# Mutating a nanobody against a TfoX/Sxy family protein

The target was a TfoX/Sxy family protein from Actinomycetes.

Target sequence: MELLDRVRTLLPDAEEKRMFGGVSFMVEGAMAVAVGPDGLMVRVDRAERESLLDRPGVAEQRMGERVMGGWVRVDAGALAEDAVLREWVGRVVA

Starting nanobody: QVQLQESGGGSVQAGGSLRLSCVASGSISSLAEMDWYRQAPGKQRELVAGITGGGPTFYGDFVKGRFTISRDNAKNTVYLQMDSLKPEDTAVYYCAAKDVDDDGKLYEYWGHGTQVTVSS

Predicted structure:
């Protein structure tokens, strides 16, 4: 199953918007995750961001030259297991 | 506030080419995404092309390699090169800029549009 369909299963009520070269999922009126060809852009707590960047397959999210301090990028390869994907998506579902 | 102004529209015969320009107030290198959309009378607005702040581009399925989006940061300008134009490409073309903040709030800015008319 493609990553996009897996995220749709986890966020069945989220509004989808085509943005940022992929599909963005809106939760309570704010963008929470975006699915792209190479993985996820995930909104995270700024206080946790530095420790999350130490995980394999996790990198800074950038918009041009700007580093996005409330976001990380998670490689698709790091999301192969459903339990891992559920953990990441679960962070944005309050 | 980002303000966007399109230009370069006009009339052309099928098979021809046009180059659209969109000048932004402010640096477009700091924006998450710059896009072109189009809307024909009686139809929904649809994505034509987008370019992210890092450079990657994407296109609507109907483009099929006929259009190319690019940007020139020194001129605060994004372009849409439109080749092999068809009458079905007739529409108002809008430039858009989109960003998202660290709390997930979306920001969208739209130009006023430029008309493209393709005659058979």
């Amino acid at each position: 199953m493609e990553l996009l369909d897996r995220v749709r299963t986890l966020l069945p009520d989220a509004e989808e918007k085509r943005m940022f070269g992929g599909v963005s999922f809106m939760v309570e009126g704010a963008m929470a995750v975006a699915v792209g060809p190479d993985g996820l852009m995930v909104r995270v707590d700024r206080a946790e961001r530095e420790s999350l960047l130490d995980r394999p397959g996790v990198a800074e999210q950038r918009m041009g030259e700007r580093v996005m301090g409330g976001w990380v990028r998670v490689d698709a390869g790091a999301l192969a297991e459903d339990a891992v994907l559920r953990e990441w998506v679960g962070r944005v579902v309050a | 506030q980002v303000q966007l102004q399109e230009s370069g529209g006009g009339s052309v015969q099928a098979g021809g080419s046009l180059r659209l320009s969109c000048v932004a107030s402010g640096s477009i290198s700091s924006l998450a995404e710059m896009d072109w959309y189009r809307q024909a009378p009686g139809k929904q607005r649809e994505l034509v092309a987008g370019i992210t702040g890092g450079g990657p581009t994407f296109y609507g399925d109907f483009v099929k390699g006929r259009f190319t989006i690019s940007r020139d940061n020194a001129k605060n300008t994004v372009y849409l090169q439109m080749d092999s134009l068809k009458p079905e490409d007739t529409a108002v073309y809008y430039c858009a800029a989109k960003d998202v903040d660290d709390d997930g709030k979306l920001y969208e800015y739209w130009g006023h549009g430029t008309q493209v008319t393709v005659s058979s």

All structures and outcomes below were computed from models of the interface, and none was measured.

## CDR3 and the neighbouring loops

The first design combined p.Ser29Gln, p.Glu33Arg and p.Asp102Met. Binder Ser29 had grazed the target, Glu33 had hydrogen-bonded to the target's Phe20 backbone, and Asp102 had engaged target Arg46 and the Gly69–Gly70 backbone. The variant showed far poorer predicted binding than the start, which remained the reference. No reliable pose emerged, perhaps because methionine could not replace the aspartate's salt bridge and hydrogen bonds.

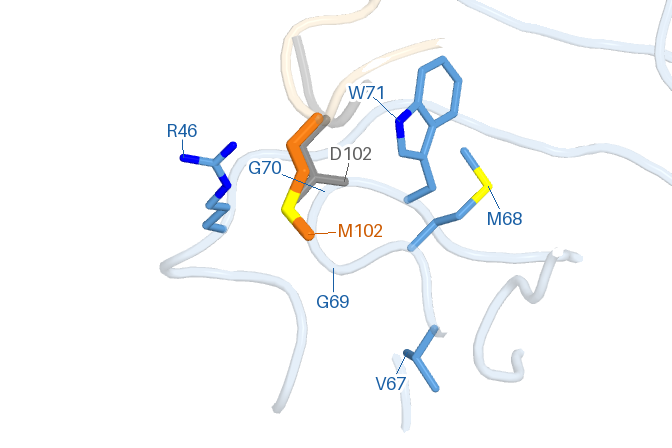
The p.Asp102Met site, with the old side chain gray, the new one orange, and target residues including Arg46, Gly69 and Gly70 blue. In every panel, a dashed line is a polar contact in that particular model; a bond that most other predictions lack is treated as absent in the text.

Next came p.Ser30Tyr, p.Thr52Gln and p.Gly104Phe. Binder Ser30 and Thr52 had made only glancing contacts, while Gly104 had paired backbone to backbone with target Met31. Predicted binding deteriorated sharply against the reference. The nanobody could not be placed with confidence; a ring may have crowded that close backbone approach.

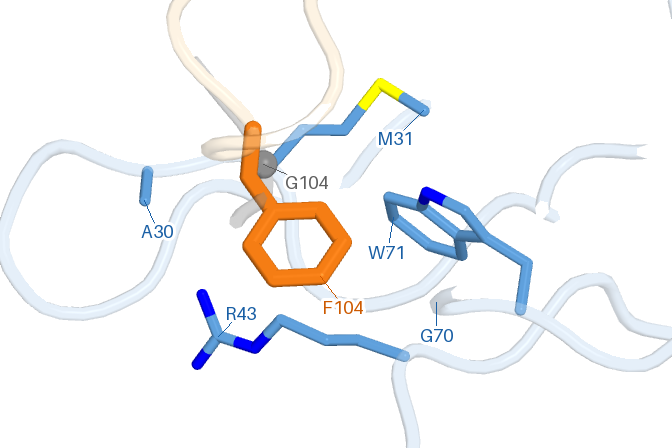
The p.Gly104Phe site beside target Met31, Arg43 and Trp71.

Another design carried p.Leu31Lys, p.Asp103Tyr and p.Leu106Phe. Binder Leu31 had lacked a steady partner, Asp103 had bonded to target Arg43 and Arg46, and Leu106 had lain against target Lys17, Met19, Met26 and Met31. So mutated, the nanobody was predicted to bind more strongly, and it became the reference. Its Phe106 kept the leucine's partners except Met26, Lys31 and Tyr103 touched the target only lightly, and Lys98 gained a hydrogen bond to the target's Arg18 backbone. An aromatic ring plausibly suited the flexible methionines, though no mutation was isolated.

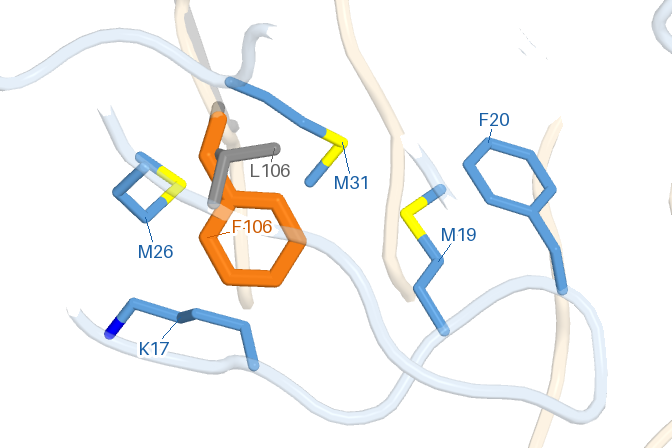
The p.Leu106Phe site among target Lys17, Met19, Met26 and Met31.

Then came p.Glu33Phe, p.Phe58Ser and p.Asp101Trp. Binder Glu33 had contacted target Met19 and Phe20, Phe58 had covered target Gly21, and the Asp101 backbone had bonded to target Trp71. Modelled binding was much weaker. With no dependable pose the cause stayed uncertain, but phenylalanine could not have supplied a carboxylate's hydrogen bond.

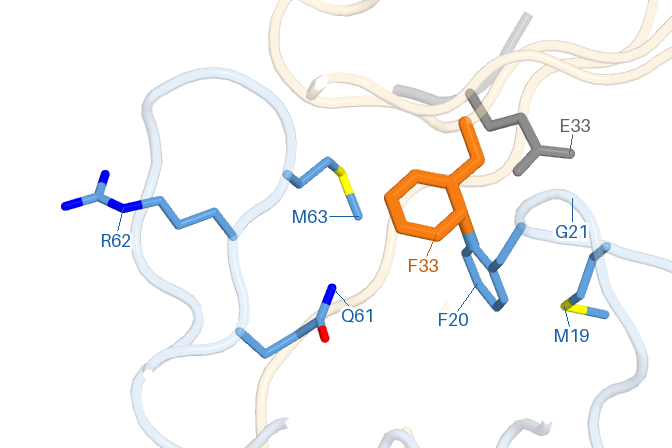
The p.Glu33Phe site near target Met19, Phe20 and Met63.

## CDR2 and the CDR3 glycine

The single mutation p.Thr52Leu replaced a binder residue with no consistent target contact. Predicted affinity was compromised, and threonine stayed. The leucine packed against target Phe20, and binder Val100 reached target Met19, so the contacts did not explain the loss.

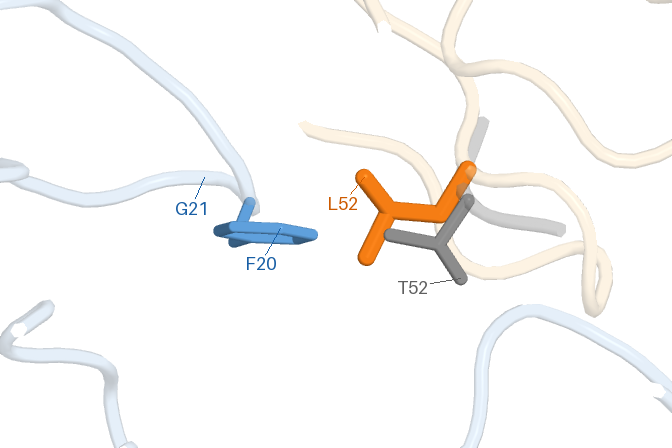
The p.Thr52Leu site beside target Phe20 and Gly21.

The next design joined p.Ala32Phe, p.Gly54Asp and p.Gly104Ser. Binder Ala32 and Gly54 had brushed target Met63, and Gly104 had bonded to target Met31. This variant showed far poorer computed binding. It had no convincing pose, possibly because there was little room at binder position 32 or 104.

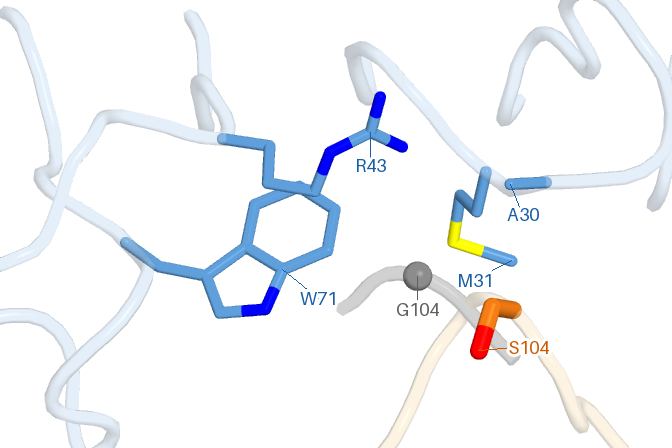
The p.Gly104Ser variant overlaid on the earlier pose, near target Met31, Arg43 and Trp71.

On its own, p.Gly53Pro altered a binder glycine that had skimmed target Met63 and Gly64. Predicted binding improved, making this the new reference. The proline rested on target Met63, and binder Phe58 gained contact with target Phe20. The ring probably offered the methionine a nonpolar surface while stiffening CDR2.

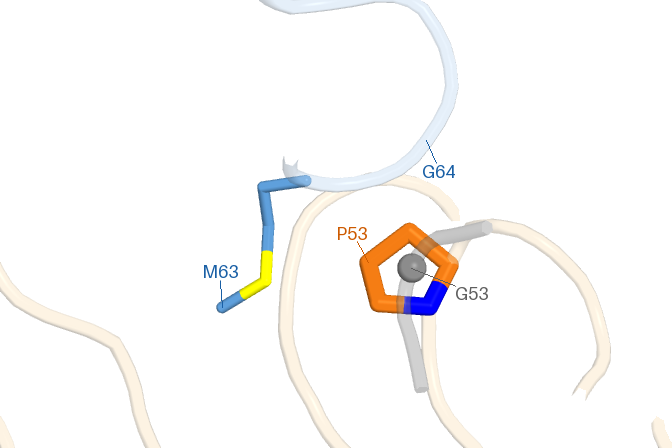
The p.Gly53Pro site beside target Met63 and Gly64.

The mutations p.Pro53Thr, p.Phe58Trp and p.Gly104Ala changed the binder residues lying against target Met63, Phe20–Gly21 and Met31, respectively. The resulting nanobody was expected to bind much less strongly. Its Thr53 gained hydrogen bonds to the target backbone, but Trp58 kept only target Gly21. Binder Ala104 retained the backbone pairing and pressed on target Arg43 and Trp71, while Asp102 lost target Gly70. Even a methyl group may have displaced the CDR3 tip.

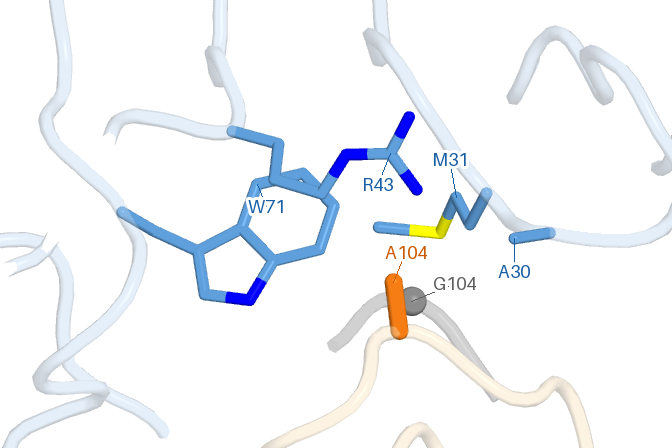
The p.Gly104Ala site among target Ala30, Met31, Arg43 and Trp71.

A further design grouped p.Thr52Leu, p.Gly54Asp and p.Pro56Ser. Of these binder residues only Gly54 had a contact, a faint one with target Gly64. Predicted binding was stronger, and all three mutations entered the reference. Binder Leu52 met target Phe20, Asp54 stayed peripheral, and Ser56 found no steady partner. Since the same leucine had been unfavorable alone, any benefit from it presumably depended on the surrounding loop, including Pro53.

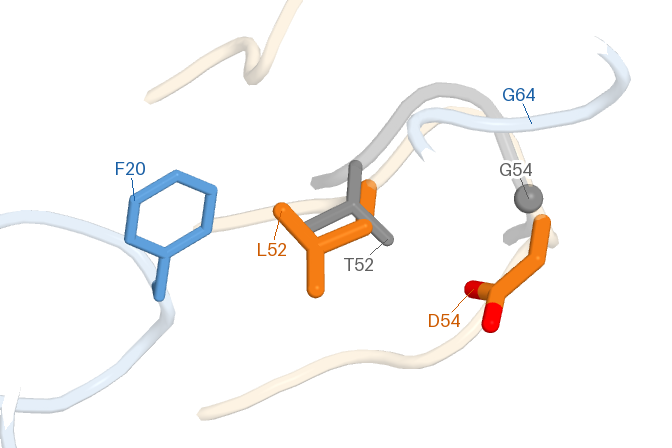
The p.Thr52Leu and p.Gly54Asp sites with target Phe20 and Gly64.

## Around the target's Lys17–Gly21 segment

The mutations p.Leu52Tyr, p.Phe58Leu and p.Glu108Tyr followed. Binder Leu52 and Phe58 had shared target Phe20, and Glu108 had grazed target Lys17. Computed affinity was severely compromised. Binder Tyr52 and Leu58 reached target Arg18, and Tyr108 settled on target Met19. However, binder Glu33 and Lys98 lost that methionine, and Lys98 also lost its hydrogen bond, suggesting that the new contacts displaced better ones.

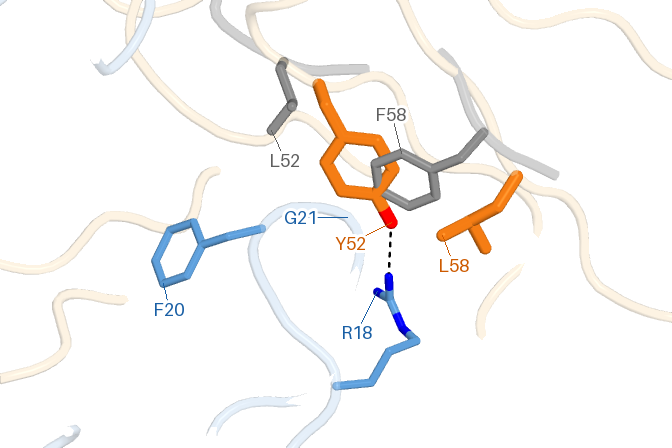
The p.Leu52Tyr and p.Phe58Leu sites with target Arg18, Phe20 and Gly21.

Next were p.Glu33Leu, p.Asp102Phe and p.Phe106Met. Both binder acids had hydrogen-bonded to target backbone, and Phe106 had contacted target Lys17, Met19 and Met31. The variant showed far poorer modelled binding. No trustworthy pose was found, plausibly because hydrophobic side chains had replaced two polar anchors.

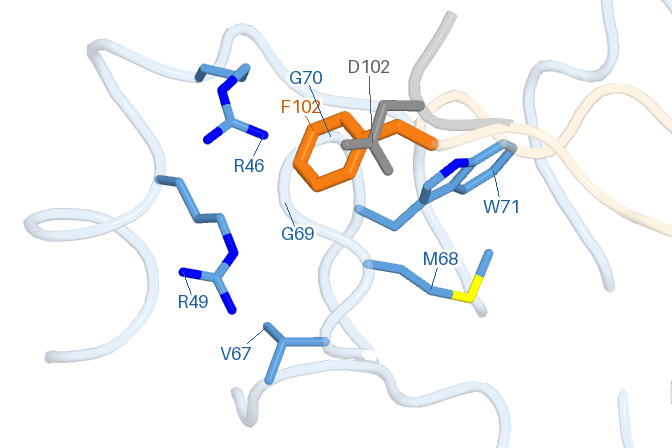
The p.Asp102Phe variant overlaid on the earlier pose, near target Arg46, Gly69 and Gly70.

Two reversions, p.Lys31Leu and p.Pro53Gly, accompanied p.Lys98Arg. Binder Lys31 had been marginal, Pro53 had rested on target Met63 and Gly64, and Lys98 had engaged target Arg18 and Met19. Predicted binding deteriorated greatly against the reference. Binder Arg98 kept the hydrogen bond but lost the packing, Gly53 scarcely reached the target, and Phe58 left target Phe20. Removing the proline likely contributed, given its earlier effect alone.

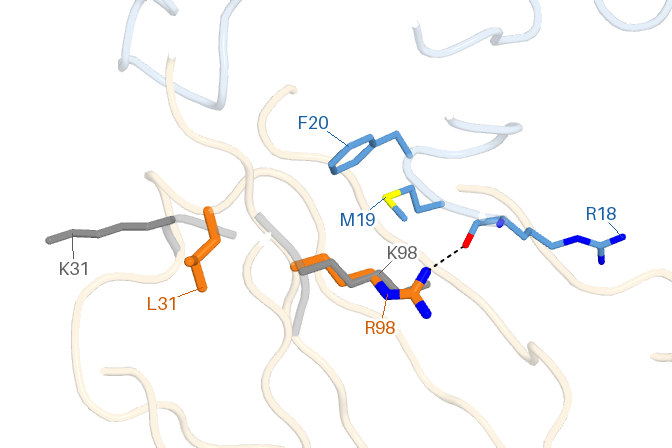
The p.Lys98Arg and p.Lys31Leu sites with target Arg18, Met19 and Phe20.

The mutation p.Asp54Asn neutralized a binder residue at the edge of target Gly64. The nanobody was expected to bind about as strongly, and the reference kept aspartate. Asparagine made the same light contact, although binder Lys98 slipped off target Met19. The charge at this position apparently mattered little.

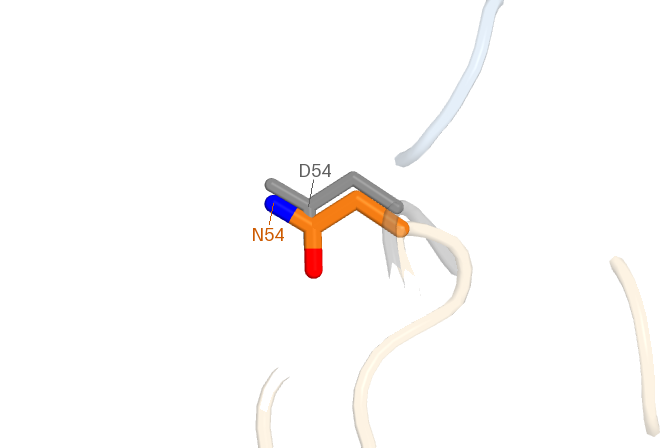
The p.Asp54Asn site, with no target residue near enough to draw.

## Along CDR3

Another design combined p.Lys98Arg, p.Asp101Ile and p.Tyr103Asp. Binder Lys98 had held target Arg18 and Met19, the Asp101 backbone had bonded to target Trp71, and Tyr103 had brushed target Ala30 and Arg43. Predicted binding was much weaker. All three replacements preserved those contacts, and binder Phe106 merely traded target Met31 for Met26, leaving so large a loss unexplained.

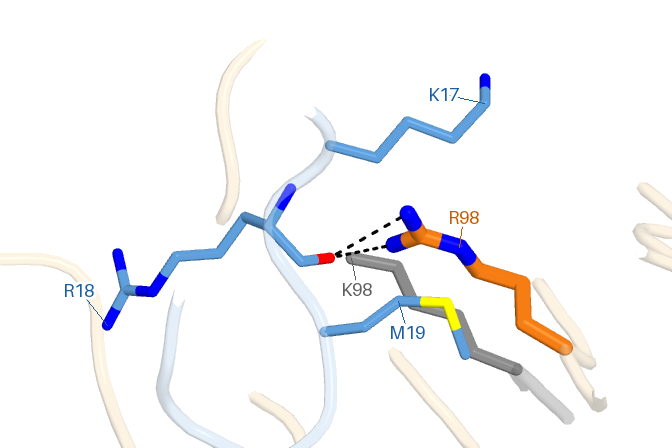
The p.Lys98Arg site beside target Lys17, Arg18 and Met19.

With p.Leu52Tyr, p.Asp54Gly and p.Gly104Tyr, the mutated binder residues had faced target Phe20, Gly64 and Met31, respectively. Modelled affinity was badly compromised. Both tyrosines added hydrogen bonds, but binder Tyr104 pushed against target Arg43, Gly70 and Trp71, Asp102 lost its packing on target Gly70, and Phe58 lost target Phe20. The added bulk may have disturbed neighbouring contacts.

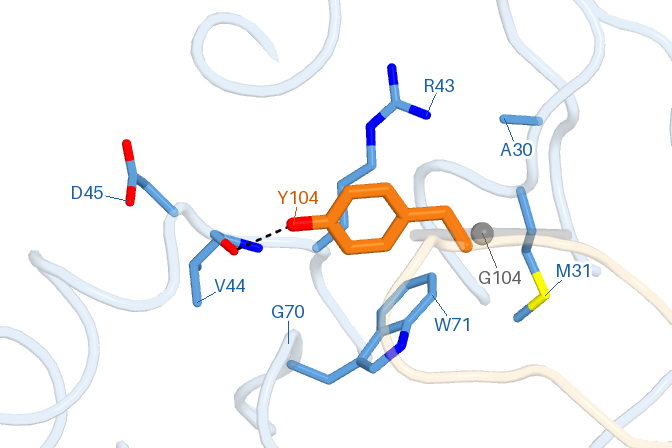
The p.Gly104Tyr site among target Arg43, Val44, Gly70 and Trp71.

Then came p.Lys31Glu, p.Asp101Met and p.Gly104Ile. Binder Lys31 had skimmed target Met63 and Arg66, while the other two residues had bonded through their backbones to target Trp71 and Met31. The variant showed far poorer predicted binding. Its placement was uncertain; branched isoleucine probably fitted poorly where glycine had sat.

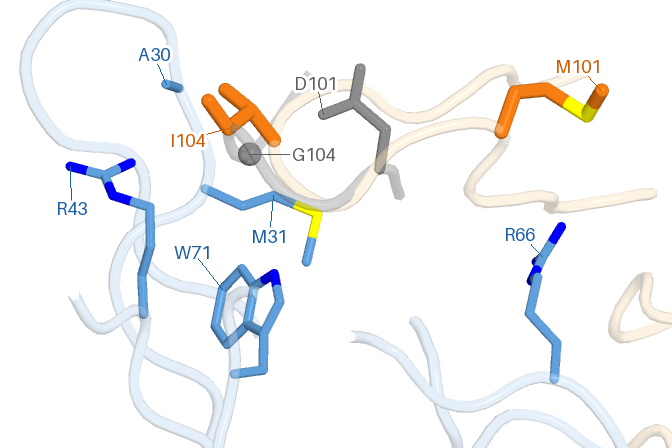
The p.Gly104Ile and p.Asp101Met sites with target Met31, Arg43, Arg66 and Trp71.

The next design carried p.Asp99Trp, p.Asp102Glu and p.Phe106Gln. The binder's aspartates had formed salt bridges with target Arg66 and Arg46, respectively, and Phe106 had lain on target Lys17, Met19 and Met31. Computed binding fell far below the reference. Binder Trp99 lost its salt bridge, Gln106 hydrogen-bonded to target Lys17 but left Met31, and Glu102 kept target Arg46 while losing Gly69 and Gly70. That pocket seemed to need aspartate's length as well as its charge.

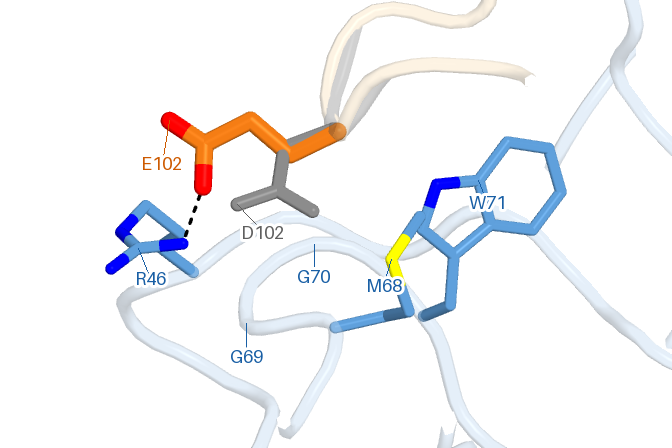
The p.Asp102Glu site near target Arg46, Gly69 and Gly70.

Alone, p.Phe106Ile removed the binder ring that had contacted target Lys17, Met19 and Met31. The nanobody was predicted to bind less strongly, so phenylalanine stayed. Isoleucine reached target Met19, Met26 and Met31 but not Lys17, and binder Phe58 lost target Phe20. A broad ring likely covered this patch better than a branched chain.

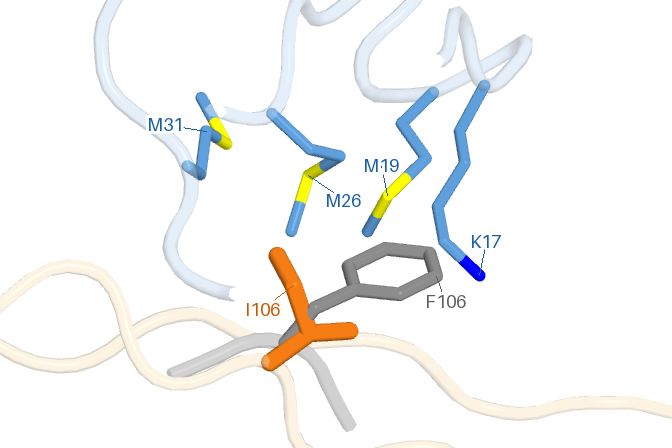
The p.Phe106Ile site among target Lys17, Met19, Met26 and Met31.

## The whole interface

The best design carried p.Leu31Lys, p.Thr52Leu, p.Gly53Pro, p.Gly54Asp, p.Pro56Ser, p.Asp103Tyr and p.Leu106Phe. Its interface was confidently modelled, and its predicted binding was far better than that of the start.

Final sequence: QVQLQESGGGSVQAGGSLRLSCVASGSISSKAEMDWYRQAPGKQRELVAGILPDGSTFYGDFVKGRFTISRDNAKNTVYLQMDSLKPEDTAVYYCAAKDVDDYGKFYEYWGHGTQVTVSS

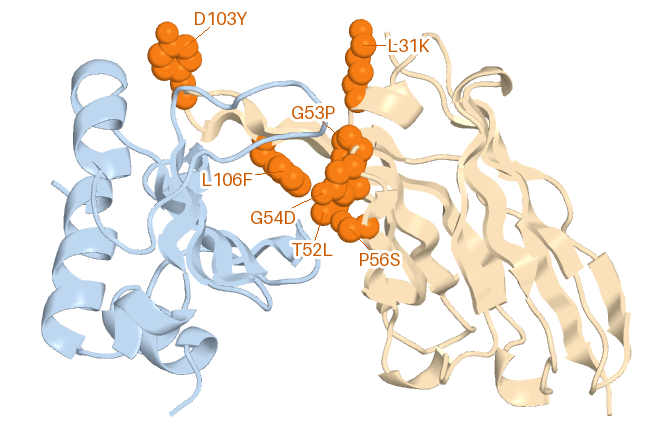
The final complex, with the target pale blue, the binder pale orange, and side chains that differ from the start as orange spheres.

The predictions favored nonpolar binder side chains over the target's methionines and Phe20: Phe106 against target Met19 and Met31, Val100 against target Phe20, Met31 and Trp71, and Pro53 against target Met63. Binder Phe58 and Leu52 also covered target Phe20, though the leucine was favored only within the remodelled CDR2.

They also favored keeping the binder's polar anchors: Glu33 and Lys98 on the target's Phe20 and Arg18 backbone, Asp99 on target Arg66, and the short carboxylate of Asp102 between target Arg46 and Gly69–Gly70. Glycine was preferred at binder position 104, where the two backbones met.

The models argued against replacing binder Glu33, Phe58, Asp102 or Gly104. Every design that did so fared far worse, although each carried other mutations too. Extra bulk and new hydrogen bonds generally did not improve predicted binding when they came at the expense of these established contacts.